Student: The target is a methyltransferase type 11 domain-containing protein from Actinomycetes: MKMLHVDEDELWRETLVGLSGEVVELGCRDGRTFPTYPAAVTGVHAFEPDPLLRHRARAVAAWTATPVWVRDDPVEALPLDTASIDGAVLHLLLSRCPDPAVVVAELARVVRTSGRLVILEHAGSDDPDALAAVRAGGFSVDTWRTHDPAGLRVVAGAIRAAR

The starting minibinder is: DKKRKEKIRENQKEYLKDMEEFLEKLEDKADKTDDEEVKDLLEELKDRYSDLKEFHAIISGDEPSEDDFKKMARLMVEVSDLLIKISSKLK

Predicted starting complex, target first:
């Protein structure tokens, strides 16, 4: 387990390196990503529907240099202004949502035009097609290689298209 | 810096609020079990949580040190670990 955690940290650092400014993370889980944000990220609004995971994430946030505010608001109705967010992370969330399109629409609302979205989602046959949902929601998805060492997830980047 | 400490205080406030709800539920479930390990772990959790609440008072006071924040953060991890362990045993 600890060796898989080390591999995961490297994946996240590499995946998040292009983010800067104010960031929203949807599906932060237990906060494993928080220590891996680059210094250019000035603040993170993190959302996690599972209250036990959210509780753990708050403990991890207290250890991180990046300012992280872990929120209990629903991911379908973010308490953030339209186009106020510079970048976003979609993190193993869509399979836990009854309507992924609503979540992606809220994400598309808060992220500014040309803001960067990082996607890490389940890629199984029983999982939602995360890339299709993101494209339908107003993001231009880059077709770059998936770098998940375990091969169980889609790792991709996207840019918030013009409104 | 100021933004980081503000976020830590906000996170800790919500953490304590959630902890009160978790403890209420765990006590109800522990009353219905004969598992003495669960009851011992719950008492340990309550002791650690009491320590954590004392650190909350320190952090809310006039000049908390960086070391005070680090100690509080470590204790939050310990409390959350105990909570998860007990929750998994009580399914």
């Amino acid at each position: 387990m600890k060796m898989l955690h080390v591999d995961e940290d490297e994946l996240w650092r590499e995946t998040l390196v292009g983010l800067s400014g104010e960031v929203v993370e949807l599906g932060c889980r237990d906060g494993r990503t928080f220590p891996t944000y680059p210094a250019a990220v000035t603040g993170v609004h993190a959302f996690e529907p599972d209250p036990l995971l959210r509780h753990r994430a708050r403990a991890v946030a207290a250890w991180t240099a990046t300012p992280v505010w872990v929120r209990d608001d629903p991911v379908e109705a973010l308490p953030l202004d339209t186009a106020s967010i510079d970048g976003a992370v979609l993190h193993l969330l869509l399979s836990r949502c009854p309507d992924p399109a609503v979540v992606v629409a809220e994400l598309a609302r808060v992220v500014r035009t040309s803001g960067r979205l990082v996607i890490l989602e389940h890629a199984g046959s029983d999982d939602p097609d995360a890339l299709a949902a993101v494209r339908a929601g107003g993001f231009s998805v880059d077709t770059w290689r998936t770098h998940d060492p375990a091969g169980l997830r889609v790792v991709a980047g996207a840019i918030r298209a013009a409104r | 810096d100021k933004k980081r400490k503000e976020k830590i205080r906000e996170n800790q406030k919500e953490y304590l609020k959630d902890m009160e709800e978790f403890l209420e539920k765990l006590e109800d479930k522990a009353d219905k079990t004969d598992d003495e390990e669960v009851k011992d772990l719950l008492e340990e959790l309550k002791d650690r949580y009491s320590d954590l609440k004392e650190f909350h008072a320190i952090i809310s006071g006039d000049e908390p040190s960086e070391d005070d924040f680090k100690k509080m953060a470590r204790l939050m991890v310990e409390v959350s670990d105990l909570l998860i362990k007990i929750s998994s045993k009580l399914k």

Tutor: All structures and binding effects here are computed rather than measured, so they may be mistaken.

Student: The first round changes the binder's methionine 19 to glutamine. Met19, in the first helix, rests against the target's His55. What happens?

Tutor: The variant scores far below the starting design, and no reliable bound arrangement emerges. Glutamine is similar in length but polar, so His55 probably needs a greasy neighbor here.

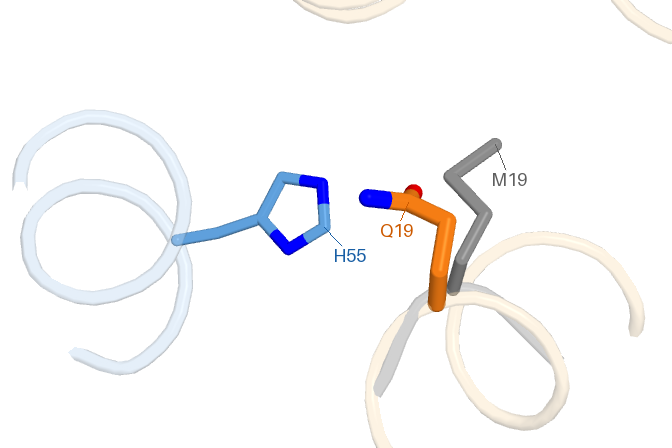
Methionine 19 to glutamine, overlaid on the earlier pose near His55, with the old side chain gray, the new one orange and target residues blue. Here and below, any dashes link polar atoms that lie close in one sampled model; only those that persist from model to model count as bonds in the text.

Student: What about arginine 4 to alanine with lysine 7 to proline? In the first helix, Arg4 touches the target's Ala65, and Lys7 its Val68 and Trp69.

Tutor: The predicted effect is positive, making this the running best. Ala4 only grazes the target's Ala65 and Pro67, while Pro7 lies against Pro67, Val68 and Trp69. The binder's Glu10 also gains a hydrogen bond to Trp69. Compact, uncharged residues may suit this nonpolar patch, though neither edit can be credited alone.

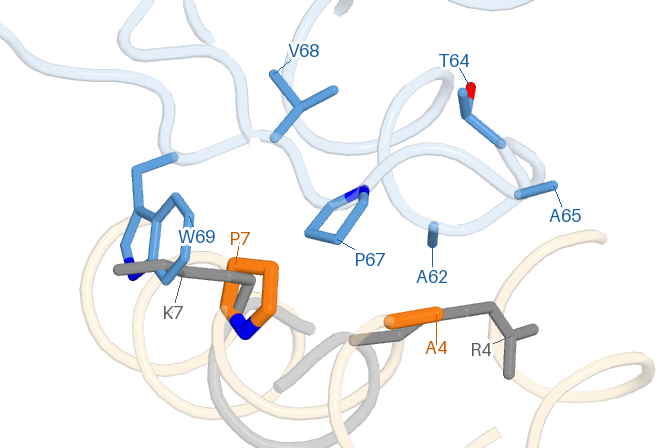
Arginine 4 to alanine and lysine 7 to proline, with the target's Ala65, Pro67, Val68 and Trp69.

Student: On that new background, how does methionine 19 to glutamine fare? Met19 still touches the target's His55.

Tutor: It scores far below the running best, again without a dependable pose. The edits near the helix's start evidently do not make up for losing methionine.

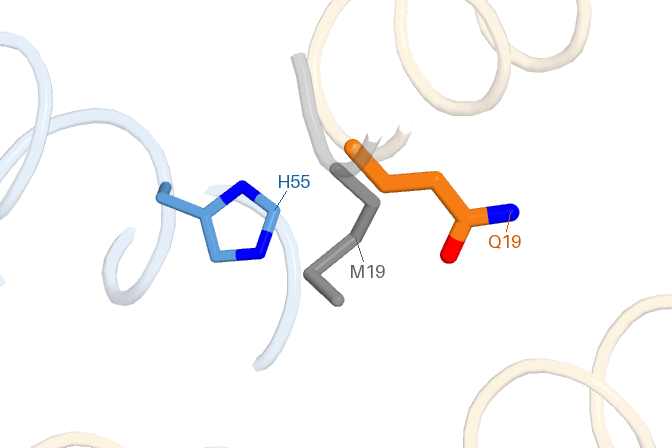
Methionine 19 to glutamine, overlaid on the earlier pose beside the target's His55.

Student: Next come glutamate 6 to aspartate and aspartate 18 to tyrosine, both in the first helix. Glu6 brushes the target's Trp69, and Asp18 forms a salt bridge with its Arg58.

Tutor: The pair underperforms in silico by a wide margin. Asp6 has no lasting contact, and Tyr18 leans on the target's His55 instead of pairing with Arg58. The binder also loses hydrogen bonds to the target's Trp69 and Val70. Those losses may contribute, but the two edits cannot be separated.

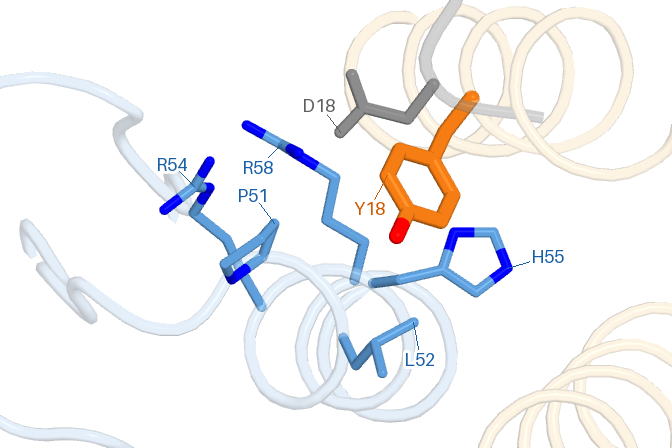
Aspartate 18 to tyrosine, near the target's His55 and Arg58.

Student: Suppose we change proline 7 to leucine and methionine 19 to glutamate. Pro7 meets the target's Pro67, Val68 and Trp69, and Met19 its His55.

Tutor: That is computed to be strongly unfavorable, with no trustworthy placement of the binder. I suspect the charge at position 19, since even neutral glutamine fares badly there, but this round does not isolate it.

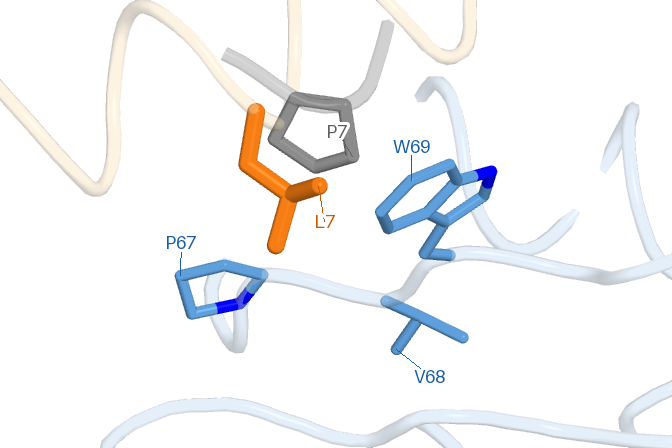
Proline 7 to leucine, with the target's Pro67, Val68 and Trp69.

Student: And phenylalanine 69 to isoleucine? The binder's Phe69 sits in the third helix and has no consistent contact with the target.

Tutor: This scores far above the running best and replaces it. Ile69 merely skims the target's Ala62, and some contacts disappear, including a hydrogen bond from the binder's Tyr15 to His55. The contacts do not explain the gain; perhaps the smaller side chain lets the helices settle differently.

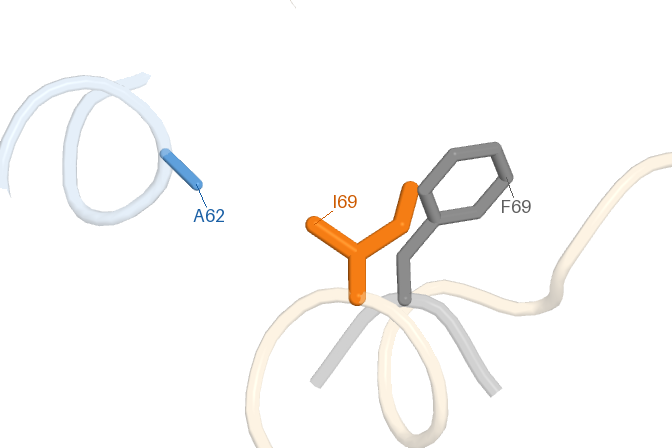
Phenylalanine 69 to isoleucine, near the target's Ala62.

Student: What does isoleucine 8 to glutamine do? In the running best, Ile8 of the first helix makes no persistent target contact.

Tutor: It outperforms in silico and is carried forward. Gln8 lies against the target's Ala62 and Trp63 and hydrogen-bonds to the backbone of Thr64. The binder's Asn11 trades its hydrogen bond to the target's Val70 for one to Arg58. Glutamine's reach and amide tip probably suit the place where the target's helix ends in a loop, leaving backbone groups available.

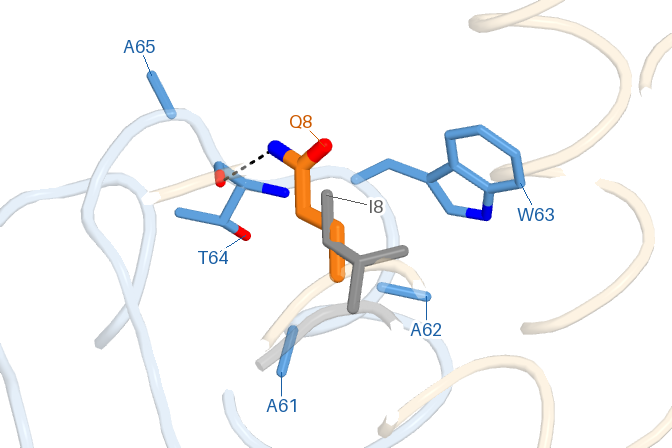
Isoleucine 8 to glutamine, with the target's Ala62, Trp63 and Thr64.

Student: Now take glutamate 14 to alanine with valine 77 to tyrosine. Glu14, in the first helix, touches the target's Arg58, and Val77, in the third, its Arg56.

Tutor: Together they score below the running best. Ala14 still touches Arg58, and Tyr77 reaches both Arg56 and the target's Ala59. However, the binder's Gln8 loses its hold on Trp63 and Thr64, which may outweigh the added packing.

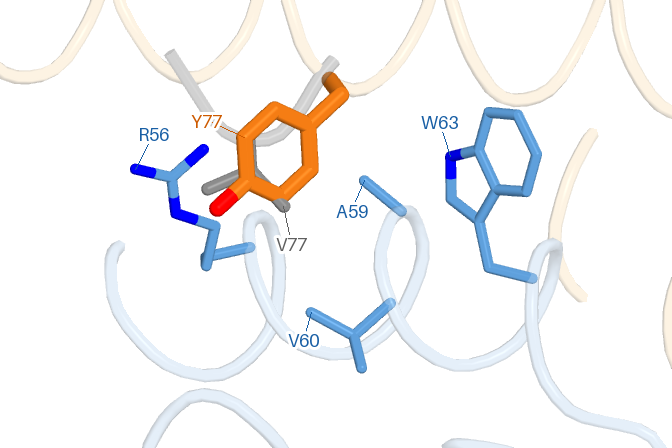
Valine 77 to tyrosine, near the target's Arg56 and Ala59.

Student: What if we make only glutamate 14 to alanine, shortening that neighbor of the target's Arg58?

Tutor: The predicted effect is negative, so the running best stands. Ala14 keeps contact with Arg58, but the same Gln8 contacts vanish, showing that their loss does not require Tyr77. Alanine may be too small to brace the helix against the arginine.

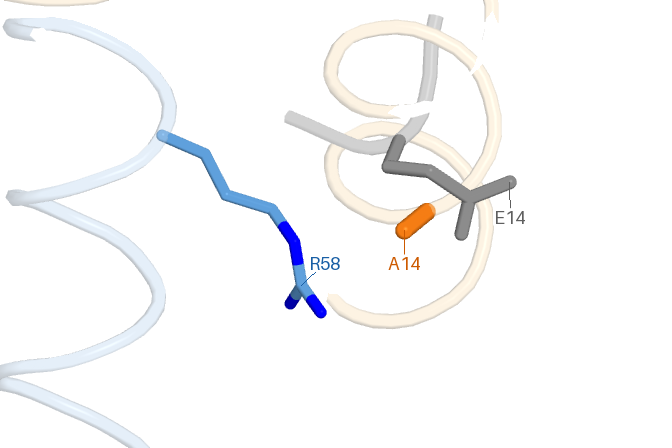
Glutamate 14 to alanine, beside the target's Arg58.

Student: How about tyrosine 15 to lysine? Tyr15, in the first helix, rests on the target's His55 and Ala59, and its backbone hydrogen-bonds to His55.

Tutor: It underperforms badly in silico, and the binder finds no convincing pose. A flexible, charged chain probably cannot replace the broad ring, and the target's nearby Arg58 may repel it.

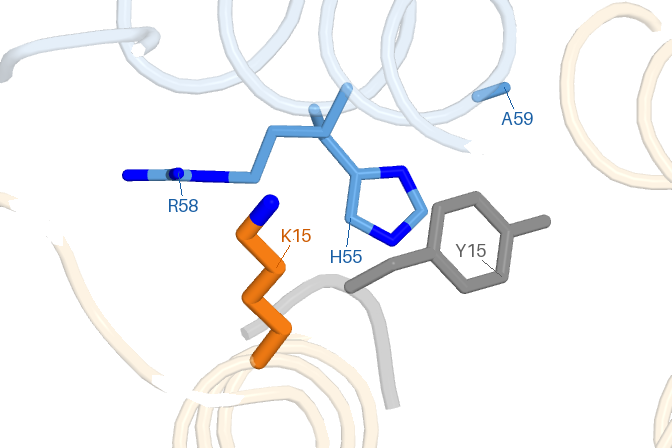
Tyrosine 15 to lysine, overlaid on the earlier pose with the target's His55, Arg58 and Ala59.

Student: Back in the third helix, Ala73 touches the target's Trp63. What comes of alanine 73 to leucine?

Tutor: It scores about level with the running best, which stays. Leu73 still meets Trp63, and the binder's Ile59 now does too, but its Met76 loses the target's Ala62. There seems to be room for bulk, with gains and losses canceling.

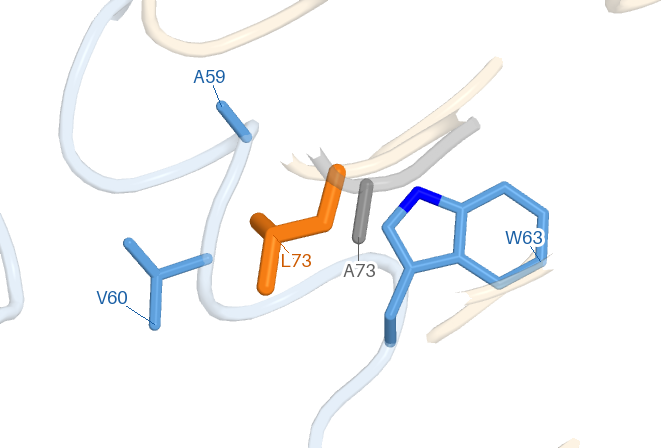
Alanine 73 to leucine, near the target's Trp63.

Student: And tyrosine 15 to aspartate, at the position that covers the target's His55 and Ala59?

Tutor: The predicted effect is strongly negative. Asp15 hydrogen-bonds to His55 and forms a salt bridge with the target's Arg58, but it leaves Ala59, the binder shifts, and Gln8 lets go of Trp63 and Thr64. Since both charges fare poorly, the missing aromatic ring is the likely common cause.

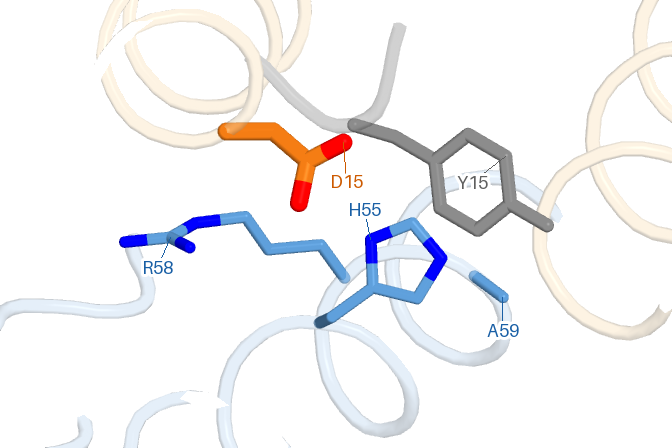
Tyrosine 15 to aspartate, with the target's His55, Arg58 and Ala59.

Student: Consider proline 7 to leucine with glutamate 10 to serine. Pro7 now touches the target's Pro67 and Trp69, while Glu10 just grazes Trp69.

Tutor: The computed effect is neutral, and neither edit is kept. Leu7 covers the target's Pro67, Val68 and Trp69, and Ser10 makes no regular contact. Leucine appears tolerated, which points further toward Glu19 as the trouble in the earlier pairing.

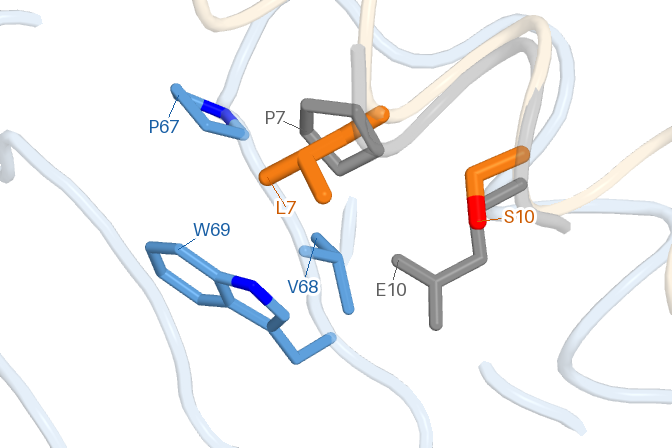
Proline 7 to leucine and glutamate 10 to serine, near the target's Pro67, Val68 and Trp69.

Student: What about methionine 76 to arginine? Met76, in the third helix, nestles against the target's Ala59, Ala62 and Trp63.

Tutor: That is computed to be highly unfavorable. Arg76 retains Ala59 and Trp63 but loses Ala62, and the binder's Asn11 no longer hydrogen-bonds to the target's Arg58. Pressing a charge against this nonpolar patch probably sheds water without supplying a partner in return.

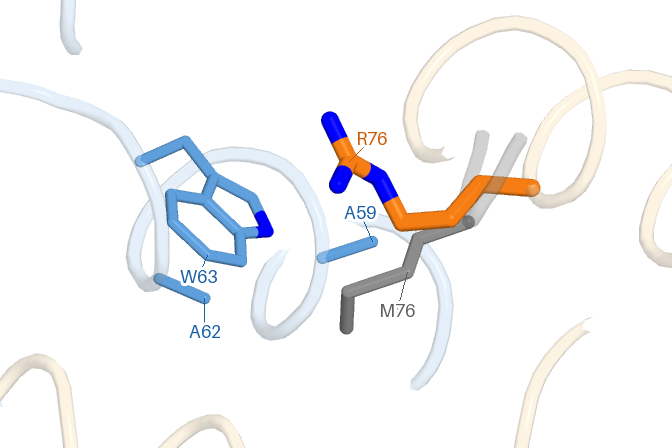
Methionine 76 to arginine, with the target's Ala59, Ala62 and Trp63.

Student: Late in the third helix, Ser87 hardly reaches the target's Leu52. How does serine 87 to alanine do?

Tutor: It scores much the same and is not adopted. Ala87 is just as marginal to Leu52, so the hydroxyl seems dispensable. The binder's Asp18 loses its salt bridge to the target's Arg58 at no evident cost, so that bridge alone may not explain the earlier Tyr18 result.

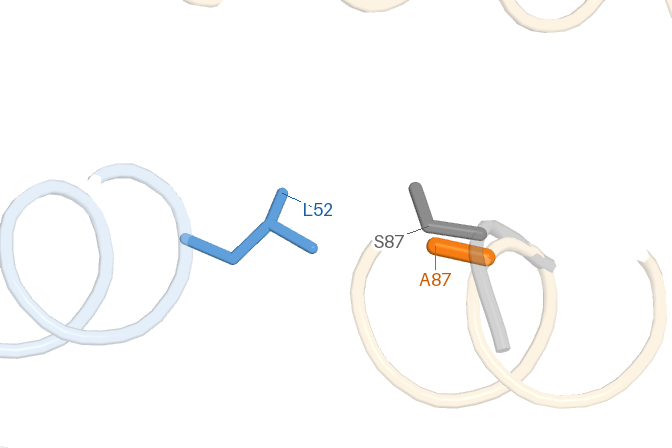
Serine 87 to alanine, near the target's Leu52.

Student: What happens with glutamate 14 to isoleucine, where Glu14 lies along the target's Arg58?

Tutor: The prediction is essentially unchanged, so Glu14 stays. Ile14 also lies against Arg58, though the binder's Asp18 salt bridge lapses again. Given alanine's poorer showing, this position seems to need some bulk more than a negative charge.

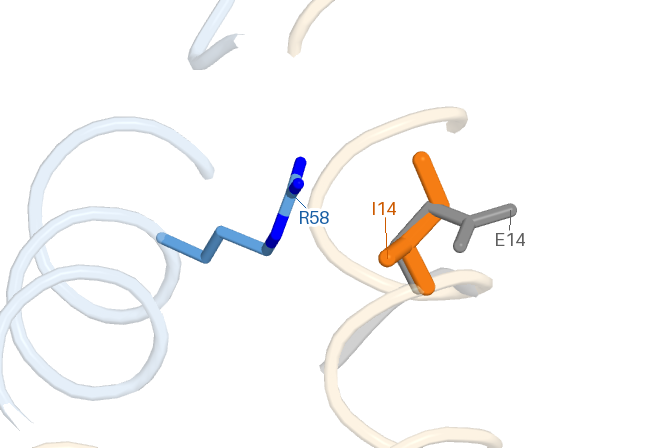
Glutamate 14 to isoleucine, beside the target's Arg58.

Student: And serine 80 to lysine? Ser80, in the third helix, sits against the target's Arg56 and hydrogen-bonds to its backbone and to His55.

Tutor: This scores far below the running best, with no credible bound pose. Serine fits close to the target's helix, where lysine would probably crowd the interface and bring a positive charge next to Arg56.

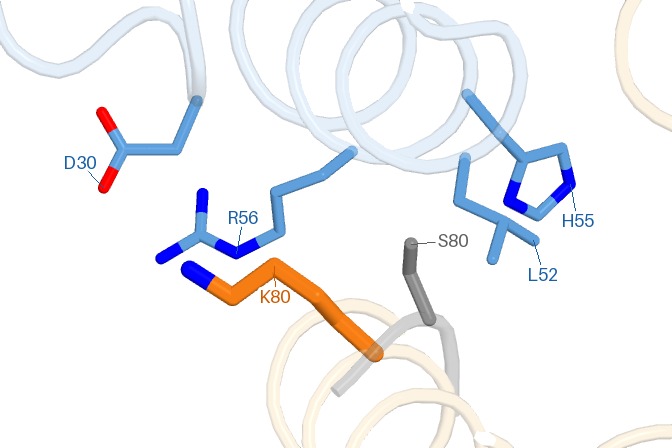
Serine 80 to lysine, overlaid on the earlier pose with the target's Leu52, His55 and Arg56.

Student: Which design is best overall?

Tutor: The one carrying arginine 4 to alanine, lysine 7 to proline, phenylalanine 69 to isoleucine and isoleucine 8 to glutamine. It scores far above the start, and its interface is predicted with confidence: DKKAKEPQRENQKEYLKDMEEFLEKLEDKADKTDDEEVKDLLEELKDRYSDLKEFHAIISGDEPSEDDIKKMARLMVEVSDLLIKISSKLK

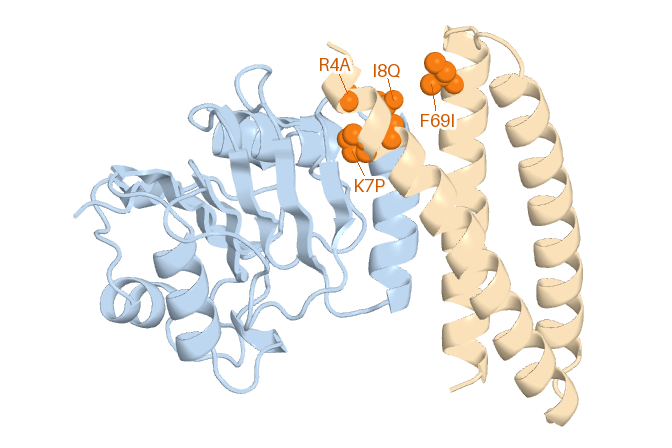
The whole final complex, with the target pale blue, the binder pale orange and side chains that differ from the start as orange spheres.

Student: So what does this target want from a binder?

Tutor: The predictions favor two helices lying along the target's helix from Pro51 to Trp63. The binder needs an aromatic ring at 15 and a nonpolar chain at 19 against His55, a nonpolar chain at 76 over Ala59, Ala62 and Trp63, and a small hydrogen-bonding residue at 80. The binder's Phe22, Leu83 and Ile84 cover the target's Leu52, and its Asp81 pairs with Arg56, though no round tests them.

Toward the edges, the predictions favor glutamine at 8 reaching the target's Thr64 backbone, isoleucine over phenylalanine at 69, and something larger than alanine at 14. Alanine at 4 with proline at 7 suits the patch around the target's Pro67, while positions 73 and 87 show some latitude. The predictions disfavor a polar residue at 19, either charge at 15, and long, positive side chains at 76 or 80, and a new salt bridge does not make up for lost packing in the center.